The target is a host attachment protein from Pseudomonadota. Its binding site spans a strand, a helix and neighbouring loops.

Target sequence: MKTTWIVVAESARARIFARSGSKGKLREITDLAHPESRLHDRELTSDLPGRTSDSHGRRHSMEQASDPHEHEADTFAVEVARCIDRGQREGGFDSLVLMAPPKFLGQLRTELSDSARGALVAELDKNLVEVDKKTLERHLSALLQ

Starting minibinder, the first parent: ESIDAVVRRMVEVESGISDGELAEIYRLFERYSEEEAVAALRRHQAAASPELRARIEEFIEDVEFLFDVSSSVRYYDR

Co-folded model of the target and the binder:
């Protein structure tokens, strides 16, 4: 029986489900949260004295790819990827499906180990974190066949 | 096969659709646009009993979800 992990994620939340075979119900493996990805720029920058982007504009130019929102999203992508990689090493799945908006999906794919990435059978570039489990279950056979 | 024939078959499967049957029905809708499929479902819904109307509304939601996500799927080599 083939076990598939379905990772449904965006920059502040990731839900990981397991399905055994093509007819199995989804079982929730984990529900990860990273609320820091949803903080306003002002909250992220104003909580650290002497770090405001206005006073460090030259640093901002050097670190443009790591603005506060992207940095927290990148941090979360590493966390989610480590969870997936651990599951792969422990023999938790044979196939992997990723569902996330395009930017986070790309980051997550980059952070996966070669072994976990090799298990990838499909991806969807959509934010489906708020779609209920029953809706996902109902459509997975059509989407993954 | 006409879109109306496809819709009639969908509404006749009242006792539960297996995953394989659902996949076959979705494959049949590949030949029609989302607009055509929803319009056909709405036509049958208008003539249906209240109970069947609710079921057709669920089918419409399923069709809309399928069209939305199927354009976004990338498959990897197995």
């Amino acid at each position: 029986m083939k076990t598939t992990w379905i990772v449904v994620a965006e920059s502040a939340r990731a839900r990981i489900f397991a399905r055994s075979g093509s007819k199995g119900k989804l079982r929730e493996i984990t529900d990860l949260a990273h609320p820091e990805s949803r903080l306003h720029d002002r909250e992220l920058t104003s909580d650290l004295p002497g770090r405001t982007s206005d006073s460090h504009g030259r640093r901002h130019s050097m670190e443009q790819a790591s603005d506060p929102h992207e940095h927290e999203a990148d941090t979360f992508a590493v966390e989610v990827a480590r969870c997936i990689d651990r599951g792969q090493r422990e023999g938790g799945f044979d196939s992997l499906v990723l569902m996330a908006p395009p930017k986070f999906l790309g980051q997550l794919r980059t952070e996966l180990s070669d072994s976990a990435r090799g298990a990838l059978v499909a991806e969807l570039d959509k934010n489906l974190v708020e779609v209920d489990k029953k809706t996902l279950e109902r459509h997975l056979s059509a989407l993954l066949q | 096969e006409s879109i109306d024939a496809v819709v009639r078959r969908m509404v006749e499967v009242e006792s539960g659709i297996s995953d394989g049957e659902l996949a076959e029905i979705y494959r049949l809708f590949e030949r029609y646009s989302e607009e055509e499929a929803v319009a056909a479902l709405r036509r049958h819904q208008a003539a249906a009993s209240p109970e069947l109307r609710a079921r057709i509304e669920e089918f419409i939601e399923d069709v809309e979800f399928l069209f939305d996500v199927s354009s976004s799927v990338r498959y990897y080599d197995r």

Whether each substitution helps or hinders binding is computed, as are all structures, with no confirming measurement. Residues numbered up to 78 below belong to the binder, and higher numbers to the target. A mutant replaces the parent only where stated.

## Mutant 1

Binder Asp62 forms a salt bridge with target Arg138 and a hydrogen bond with His139, while Phe65 rests against Val131, Thr135 and His139. What happens with glutamate in place of Asp62 and asparagine in place of Phe65?

Prediction: The modelled interface deteriorates, and no reliable binding arrangement emerges. Losing the aromatic ring may cost packing, though either substitution could be responsible.

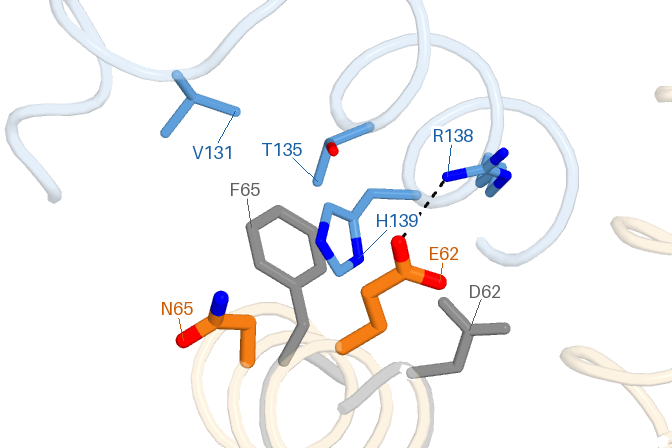
Glutamate in place of Asp62 and asparagine in place of Phe65 (old side chains gray, new orange), with target Val131, Thr135, Arg138 and His139 (blue). Only one of the repeated predictions is pictured each time, with dashes for its possible hydrogen bonds; the discussion ignores those that don't recur across predictions.

## Mutant 2

In the binder's tail, Val73 touches Leu124, and Tyr75 touches Leu143 and hydrogen-bonds to its backbone. What about isoleucine in place of each?

Prediction: The pair is neutral. Ile73 reaches Leu124 and Leu143, and Ile75 meets Leu144, so nonpolar contact may offset the lost hydrogen bond.

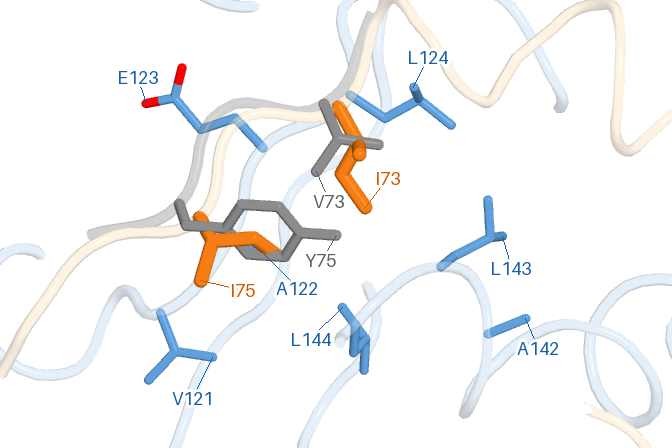
Isoleucine in place of Val73 and Tyr75, near Leu124, Leu143 and Leu144.

## Mutant 3

Val69, on binder helix 4, lies against Leu124 and Leu143, the latter shared with Tyr75. How do phenylalanine in place of Val69 and valine in place of Tyr75 fare?

Prediction: They are predicted to destabilize the complex, leaving its geometry uncertain. The ring may crowd the leucines, and valine lacks tyrosine's hydrogen-bonding hydroxyl.

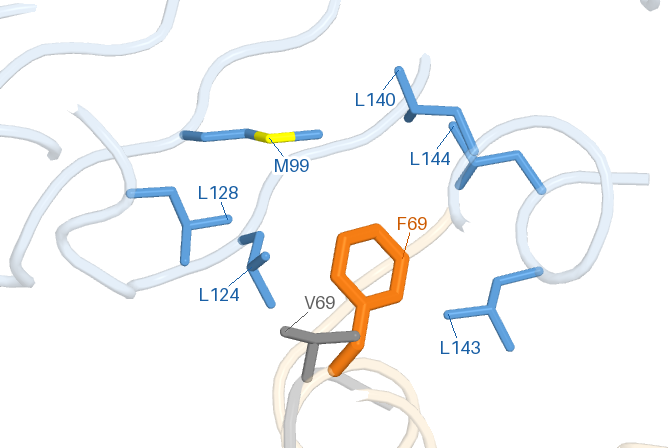
Phenylalanine in place of Val69, near Leu124, Leu128 and Leu143.

## Mutant 4

Asp68 pairs with Lys126. Arg74, near the like-charged Arg109, holds Glu123 through a salt bridge and a backbone hydrogen bond. What follows from glutamate in place of Asp68 and isoleucine in place of Arg74?

Prediction: Predicted affinity is lower, and the binder cannot be placed reliably. Losing the charge pairing with Glu123 is one possible cause.

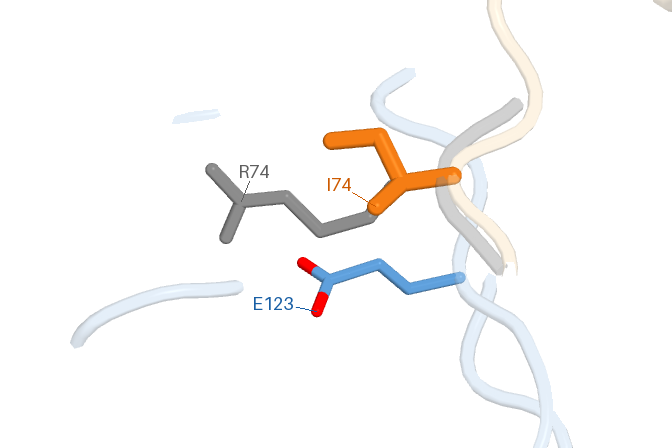
Isoleucine in place of Arg74, beside Glu123.

## Mutant 5

Val69 contacts Leu124 and Leu143. What does leucine in place of Val69 do?

Prediction: The modelled interface improves, and this mutant becomes the parent. Leu69 keeps both contacts and adds Leu128 and His139, probably filling a hydrophobic hollow more completely. Nearby contacts shift: Leu66 gains His139 and Tyr26 gains Arg138, while Asp62 and Tyr75 lose some packing.

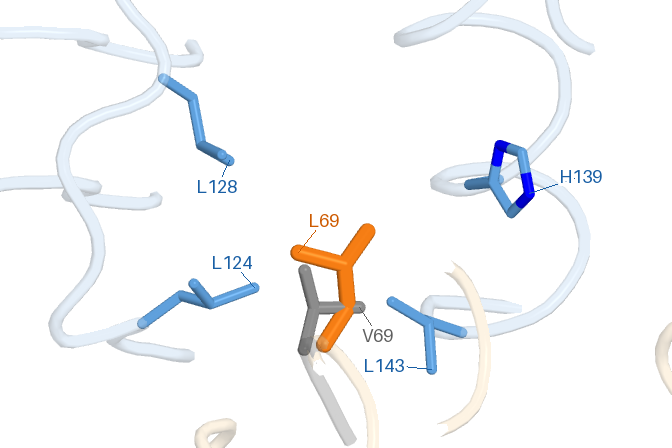
Leucine in place of Val69, among Leu124, Leu128, His139 and Leu143.

## Mutant 6

Leu69 now sits among Leu124, Leu128, His139 and Leu143. What about phenylalanine in place of Leu69?

Prediction: The substitution is predicted to be deleterious, with no dependable bound structure. The hollow seems to suit leucine's size and shape better than either the shorter valine or a broad, rigid ring.

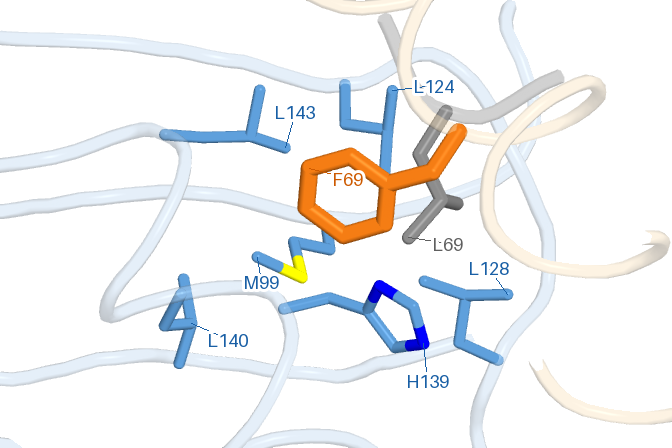
Phenylalanine in place of Leu69, near Leu124, Leu128, His139 and Leu143.

## Mutant 7

Ser70, on helix 4, only grazes Leu143. Does tyrosine in place of Ser70 matter?

Prediction: Predicted affinity is essentially unchanged. Tyr70 leans on Leu143 and Arg27 reaches Gln145, but Leu66 loses Leu143, suggesting an even trade.

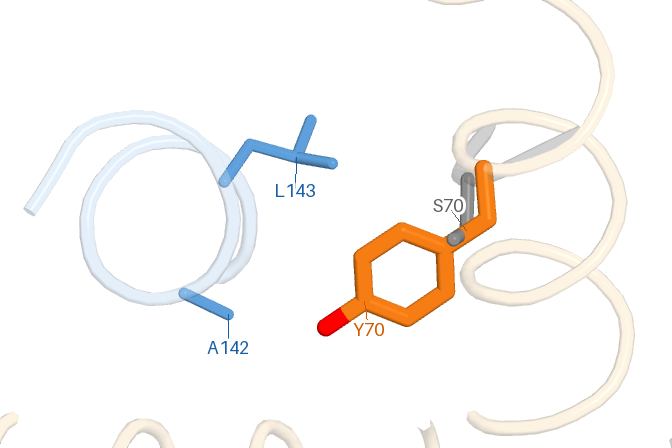
Tyrosine in place of Ser70, beside Ala142 and Leu143.

## Mutant 8

Phe65 covers Leu128, Val131, Thr135 and His139, next to Leu69 in its hollow. How do leucine in place of Phe65 and proline in place of Leu69 fare?

Prediction: The modelled interface deteriorates sharply, and no trustworthy placement remains. Proline probably distorts helix 4 because it lacks a backbone hydrogen-bond donor, and removing the ring may add to the damage.

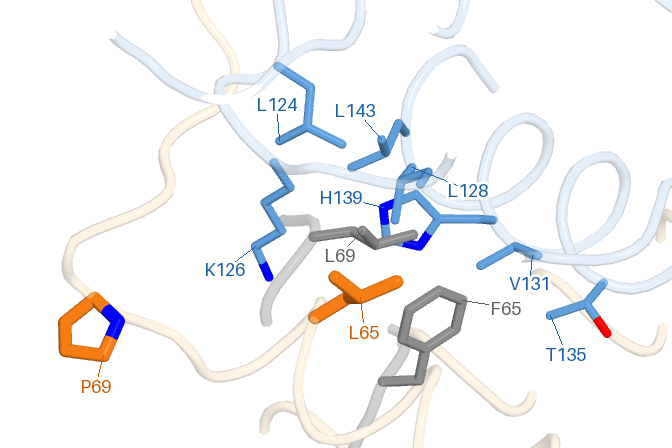
Leucine in place of Phe65 and proline in place of Leu69, near Leu124, Leu128, Thr135 and His139.

## Mutant 9

Tyr26, on helix 2, lies against Arg138, while Asp62 pairs with that arginine and contacts His139. What happens with alanine in place of Tyr26 and leucine in place of Asp62?

Prediction: Predicted affinity is lower, with the binding geometry unresolved. Arg138 would lose both a packing partner and a countercharge, and either could matter.

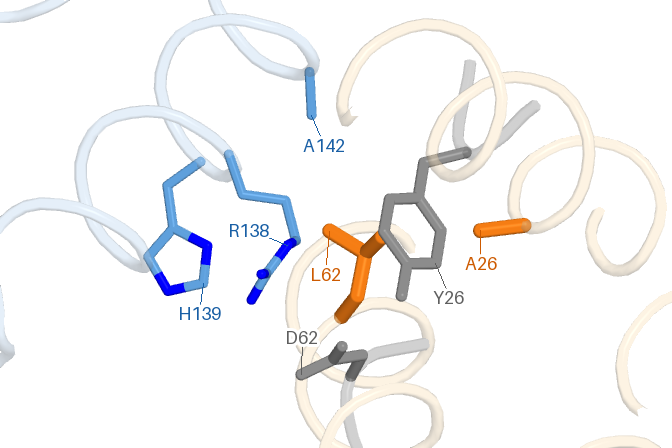
Alanine in place of Tyr26 and leucine in place of Asp62, near Arg138, His139 and Ala142.

## Mutant 10

Ala23, on helix 2, touches Ser141. What does serine in place of Ala23 do?

Prediction: It is neutral. Ser23 keeps the same contact, and its hydroxyl apparently adds nothing useful.

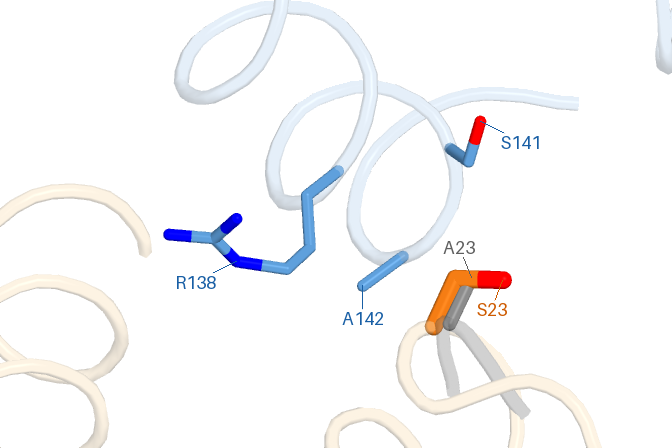
Serine in place of Ala23, near Arg138, Ser141 and Ala142.

## Mutant 11

Tyr26 rests on Arg138, while Val73 now only brushes Ala122, Glu123 and Leu124. What about leucine in place of Tyr26 and isoleucine in place of Val73?

Prediction: Predicted affinity is much higher, and both substitutions enter the parent. Leu26 stays against Arg138, and Ile73 settles on Ala122 and Leu124. Closer packing along the strand may help, but Ile73 also appears in the neutral mutant 2, so neither substitution can take sole credit.

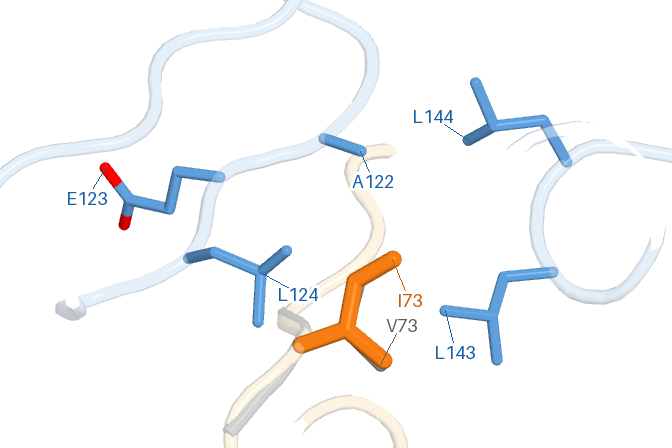
Isoleucine in place of Val73, beside Ala122, Glu123 and Leu124.

## Mutant 12

Asp68, on helix 4, lies against Lys126 in a salt bridge. How does isoleucine in place of Asp68 fare?

Prediction: It is predicted to destabilize the complex. Ile68 hardly reaches Lys126, and Ala23 loses Ser141. The missing negative charge is the likely cause.

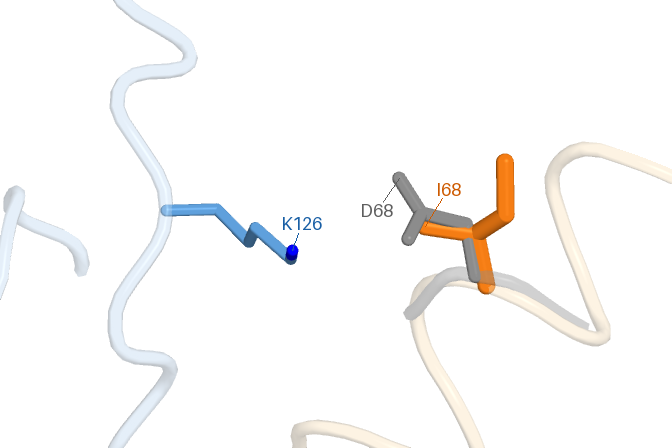
Isoleucine in place of Asp68, beside Lys126.

## Mutant 13

Leu22, on helix 2, touches Arg138, and Arg74 hydrogen-bonds to Glu123, backbone to backbone. What follows from tryptophan in place of Leu22 and histidine in place of Arg74?

Prediction: The pair is predicted to be deleterious. Both interactions persist, however, while His74 adds packing with Glu123 and Ser72 with Leu124. The contacts do not explain this result.

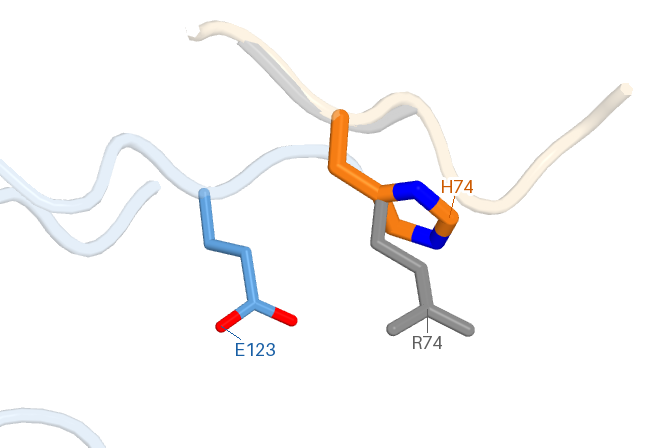
Histidine in place of Arg74, beside Glu123.

## Mutant 14

Asp19, on helix 2, sits near the like-charged Glu137, and Leu66, on helix 4, touches Leu143. What happens with glutamate in place of Asp19 and histidine in place of Leu66?

Prediction: The pair is predicted to stabilize the complex and joins the parent. Glu19 forms a salt bridge with Arg138, and His66 keeps Leu143 while touching and hydrogen-bonding to His139. Glutamate's longer reach and histidine's polar ring may both contribute, outweighing packing lost by Ala23 and Asp62.

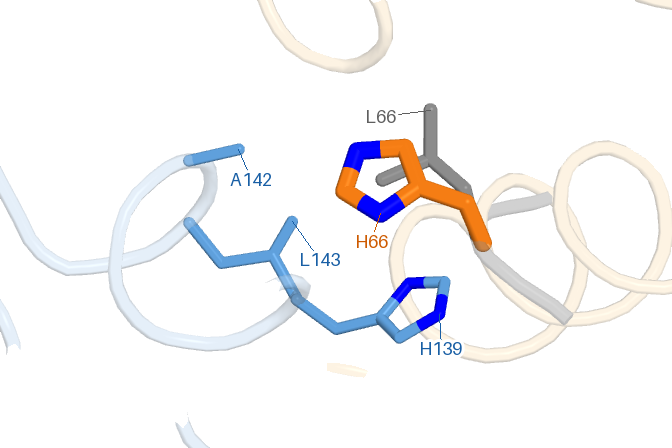
Histidine in place of Leu66, near His139, Ala142 and Leu143.

## Mutant 15

Asp68 pairs with Lys126, and Ser70 skims Leu143. What about glutamate in place of Asp68 and alanine in place of Ser70?

Prediction: The modelled interface holds steady. Glu68 retains the salt bridge, suggesting that charge matters more than length here. This also points to Ile74 as the likelier problem in mutant 4.

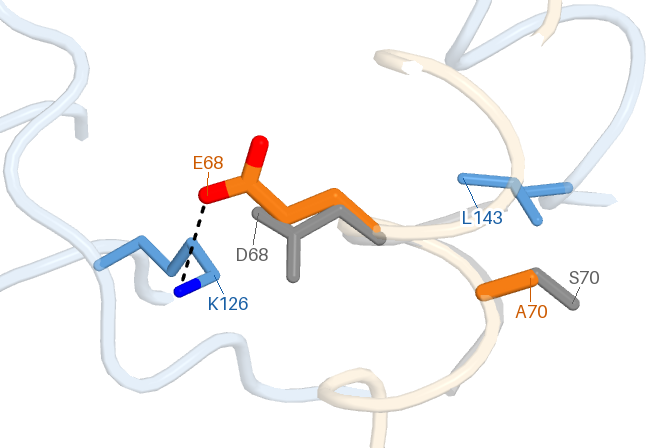
Glutamate in place of Asp68 and alanine in place of Ser70, with Lys126 and Leu143.

## Mutant 16

Glu30, on helix 2, makes glancing contact with Ala142 and Leu143. Does leucine in place of Glu30 matter?

Prediction: It is predicted to be neutral. Leu30 only brushes Leu143, probably lying too far out to bury much surface.

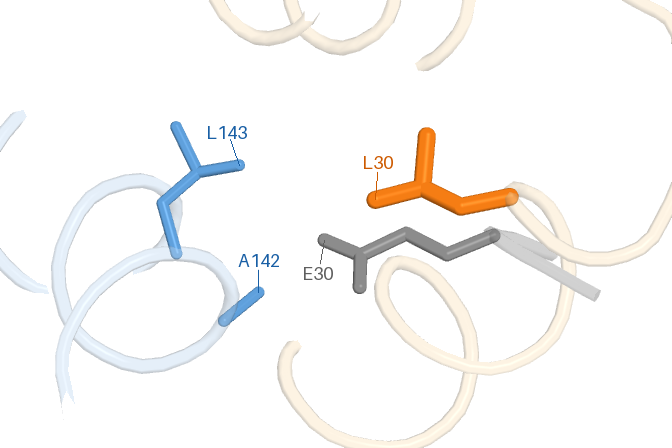
Leucine in place of Glu30, near Ala142 and Leu143.

## Mutant 17

Val13, in a loop, has no lasting contact with the target. What does alanine in place of Val13 do?

Prediction: Predicted affinity stays about the same. Ala13 is also away from the interface, which presumably explains the tolerance.

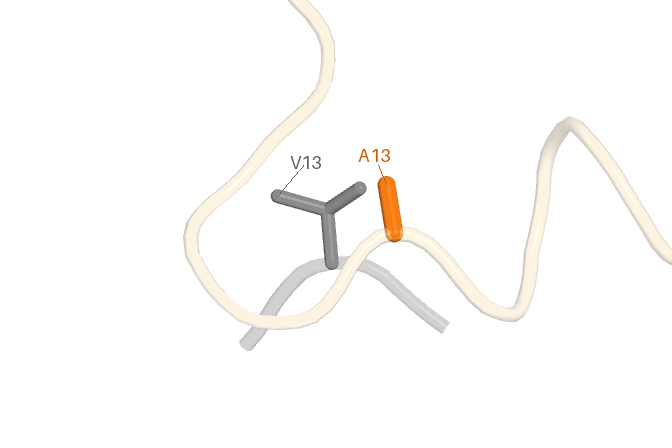
Alanine in place of Val13, with no target residue close enough to draw.

## Mutant 18

Ser70 scarcely reaches Leu143. How does alanine in place of Ser70 fare alone?

Prediction: It is neutral. Ala70 makes the same marginal contact, so the hydroxyl appears dispensable.

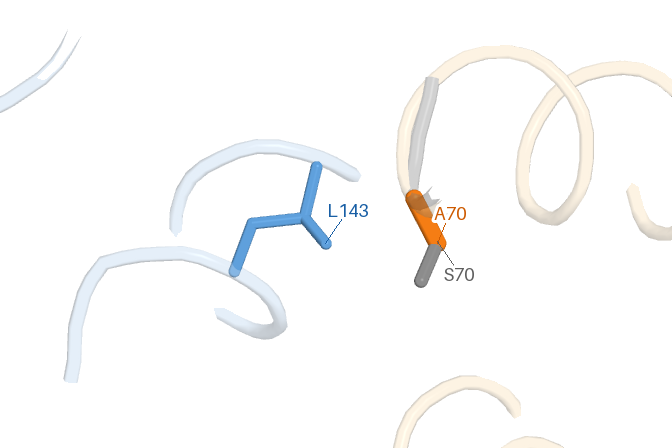
Alanine in place of Ser70, beside Leu143.

## Mutant 19

Phe29, on helix 2, does not consistently touch the target. What about leucine in place of Phe29?

Prediction: Predicted affinity is little changed. Leu29 likewise stays off the target, and Leu26 loses contact with His139 at no evident cost.

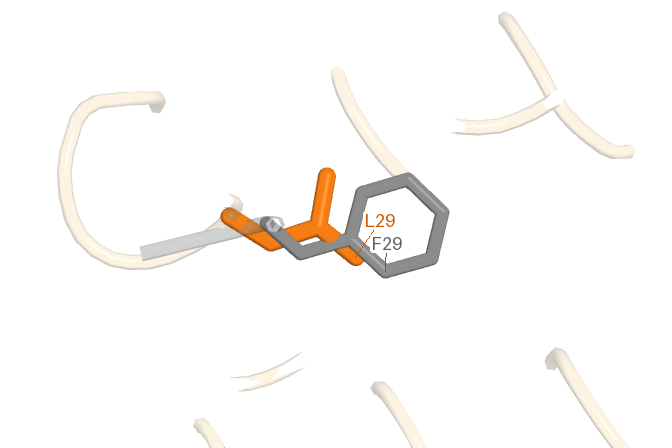
Leucine in place of Phe29, with no target residue close enough to draw.

## What the target favors

The best design is mutant 14, with predicted affinity far above the start and a confidently modelled interface. It carries Glu19, Leu26, His66, Leu69 and Ile73.

Final sequence: ESIDAVVRRMVEVESGISEGELAEILRLFERYSEEEAVAALRRHQAAASPELRARIEEFIEDVEFHFDLSSSIRYYDR

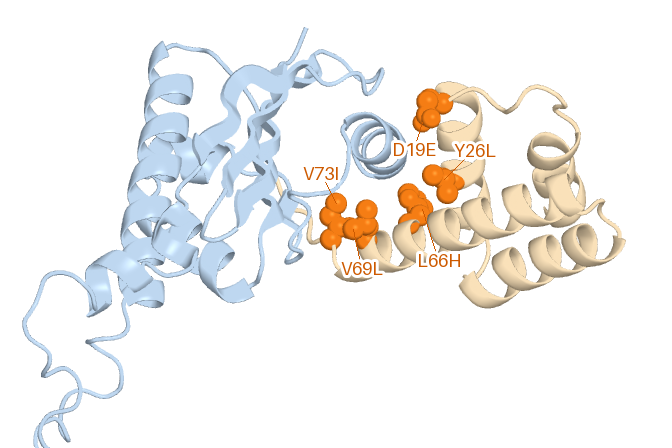
The final complex, with the target pale blue, the binder pale orange and side chains that differ from the start as orange spheres.

The predictions favor a hydrophobic centre on binder helix 4, with leucine at 69 among target Leu124, Leu128, His139 and Leu143, and Phe65 alongside. Leu26 against Arg138 and Ile73 against Ala122 and Leu124 are favored as a pair.

Around this centre, the models favor acids facing the target's positive charges: Glu19 and Asp62 for Arg138, and either aspartate or glutamate at 68 for Lys126. His66, tested only together with Glu19, offers His139 a hydrogen bond. In the tail, Arg74 and Tyr76 make backbone hydrogen bonds to target Glu123 and Val121, although Tyr76 is never varied.

The predictions argue against phenylalanine at 69 and against removing the charge at 68. Proline at 69 and replacements of Leu22, Asp62, Phe65 or Arg74 also look risky, though that evidence comes only from double mutants. The substitutions tried at 13, 23, 29, 30 and 70 make little predicted difference.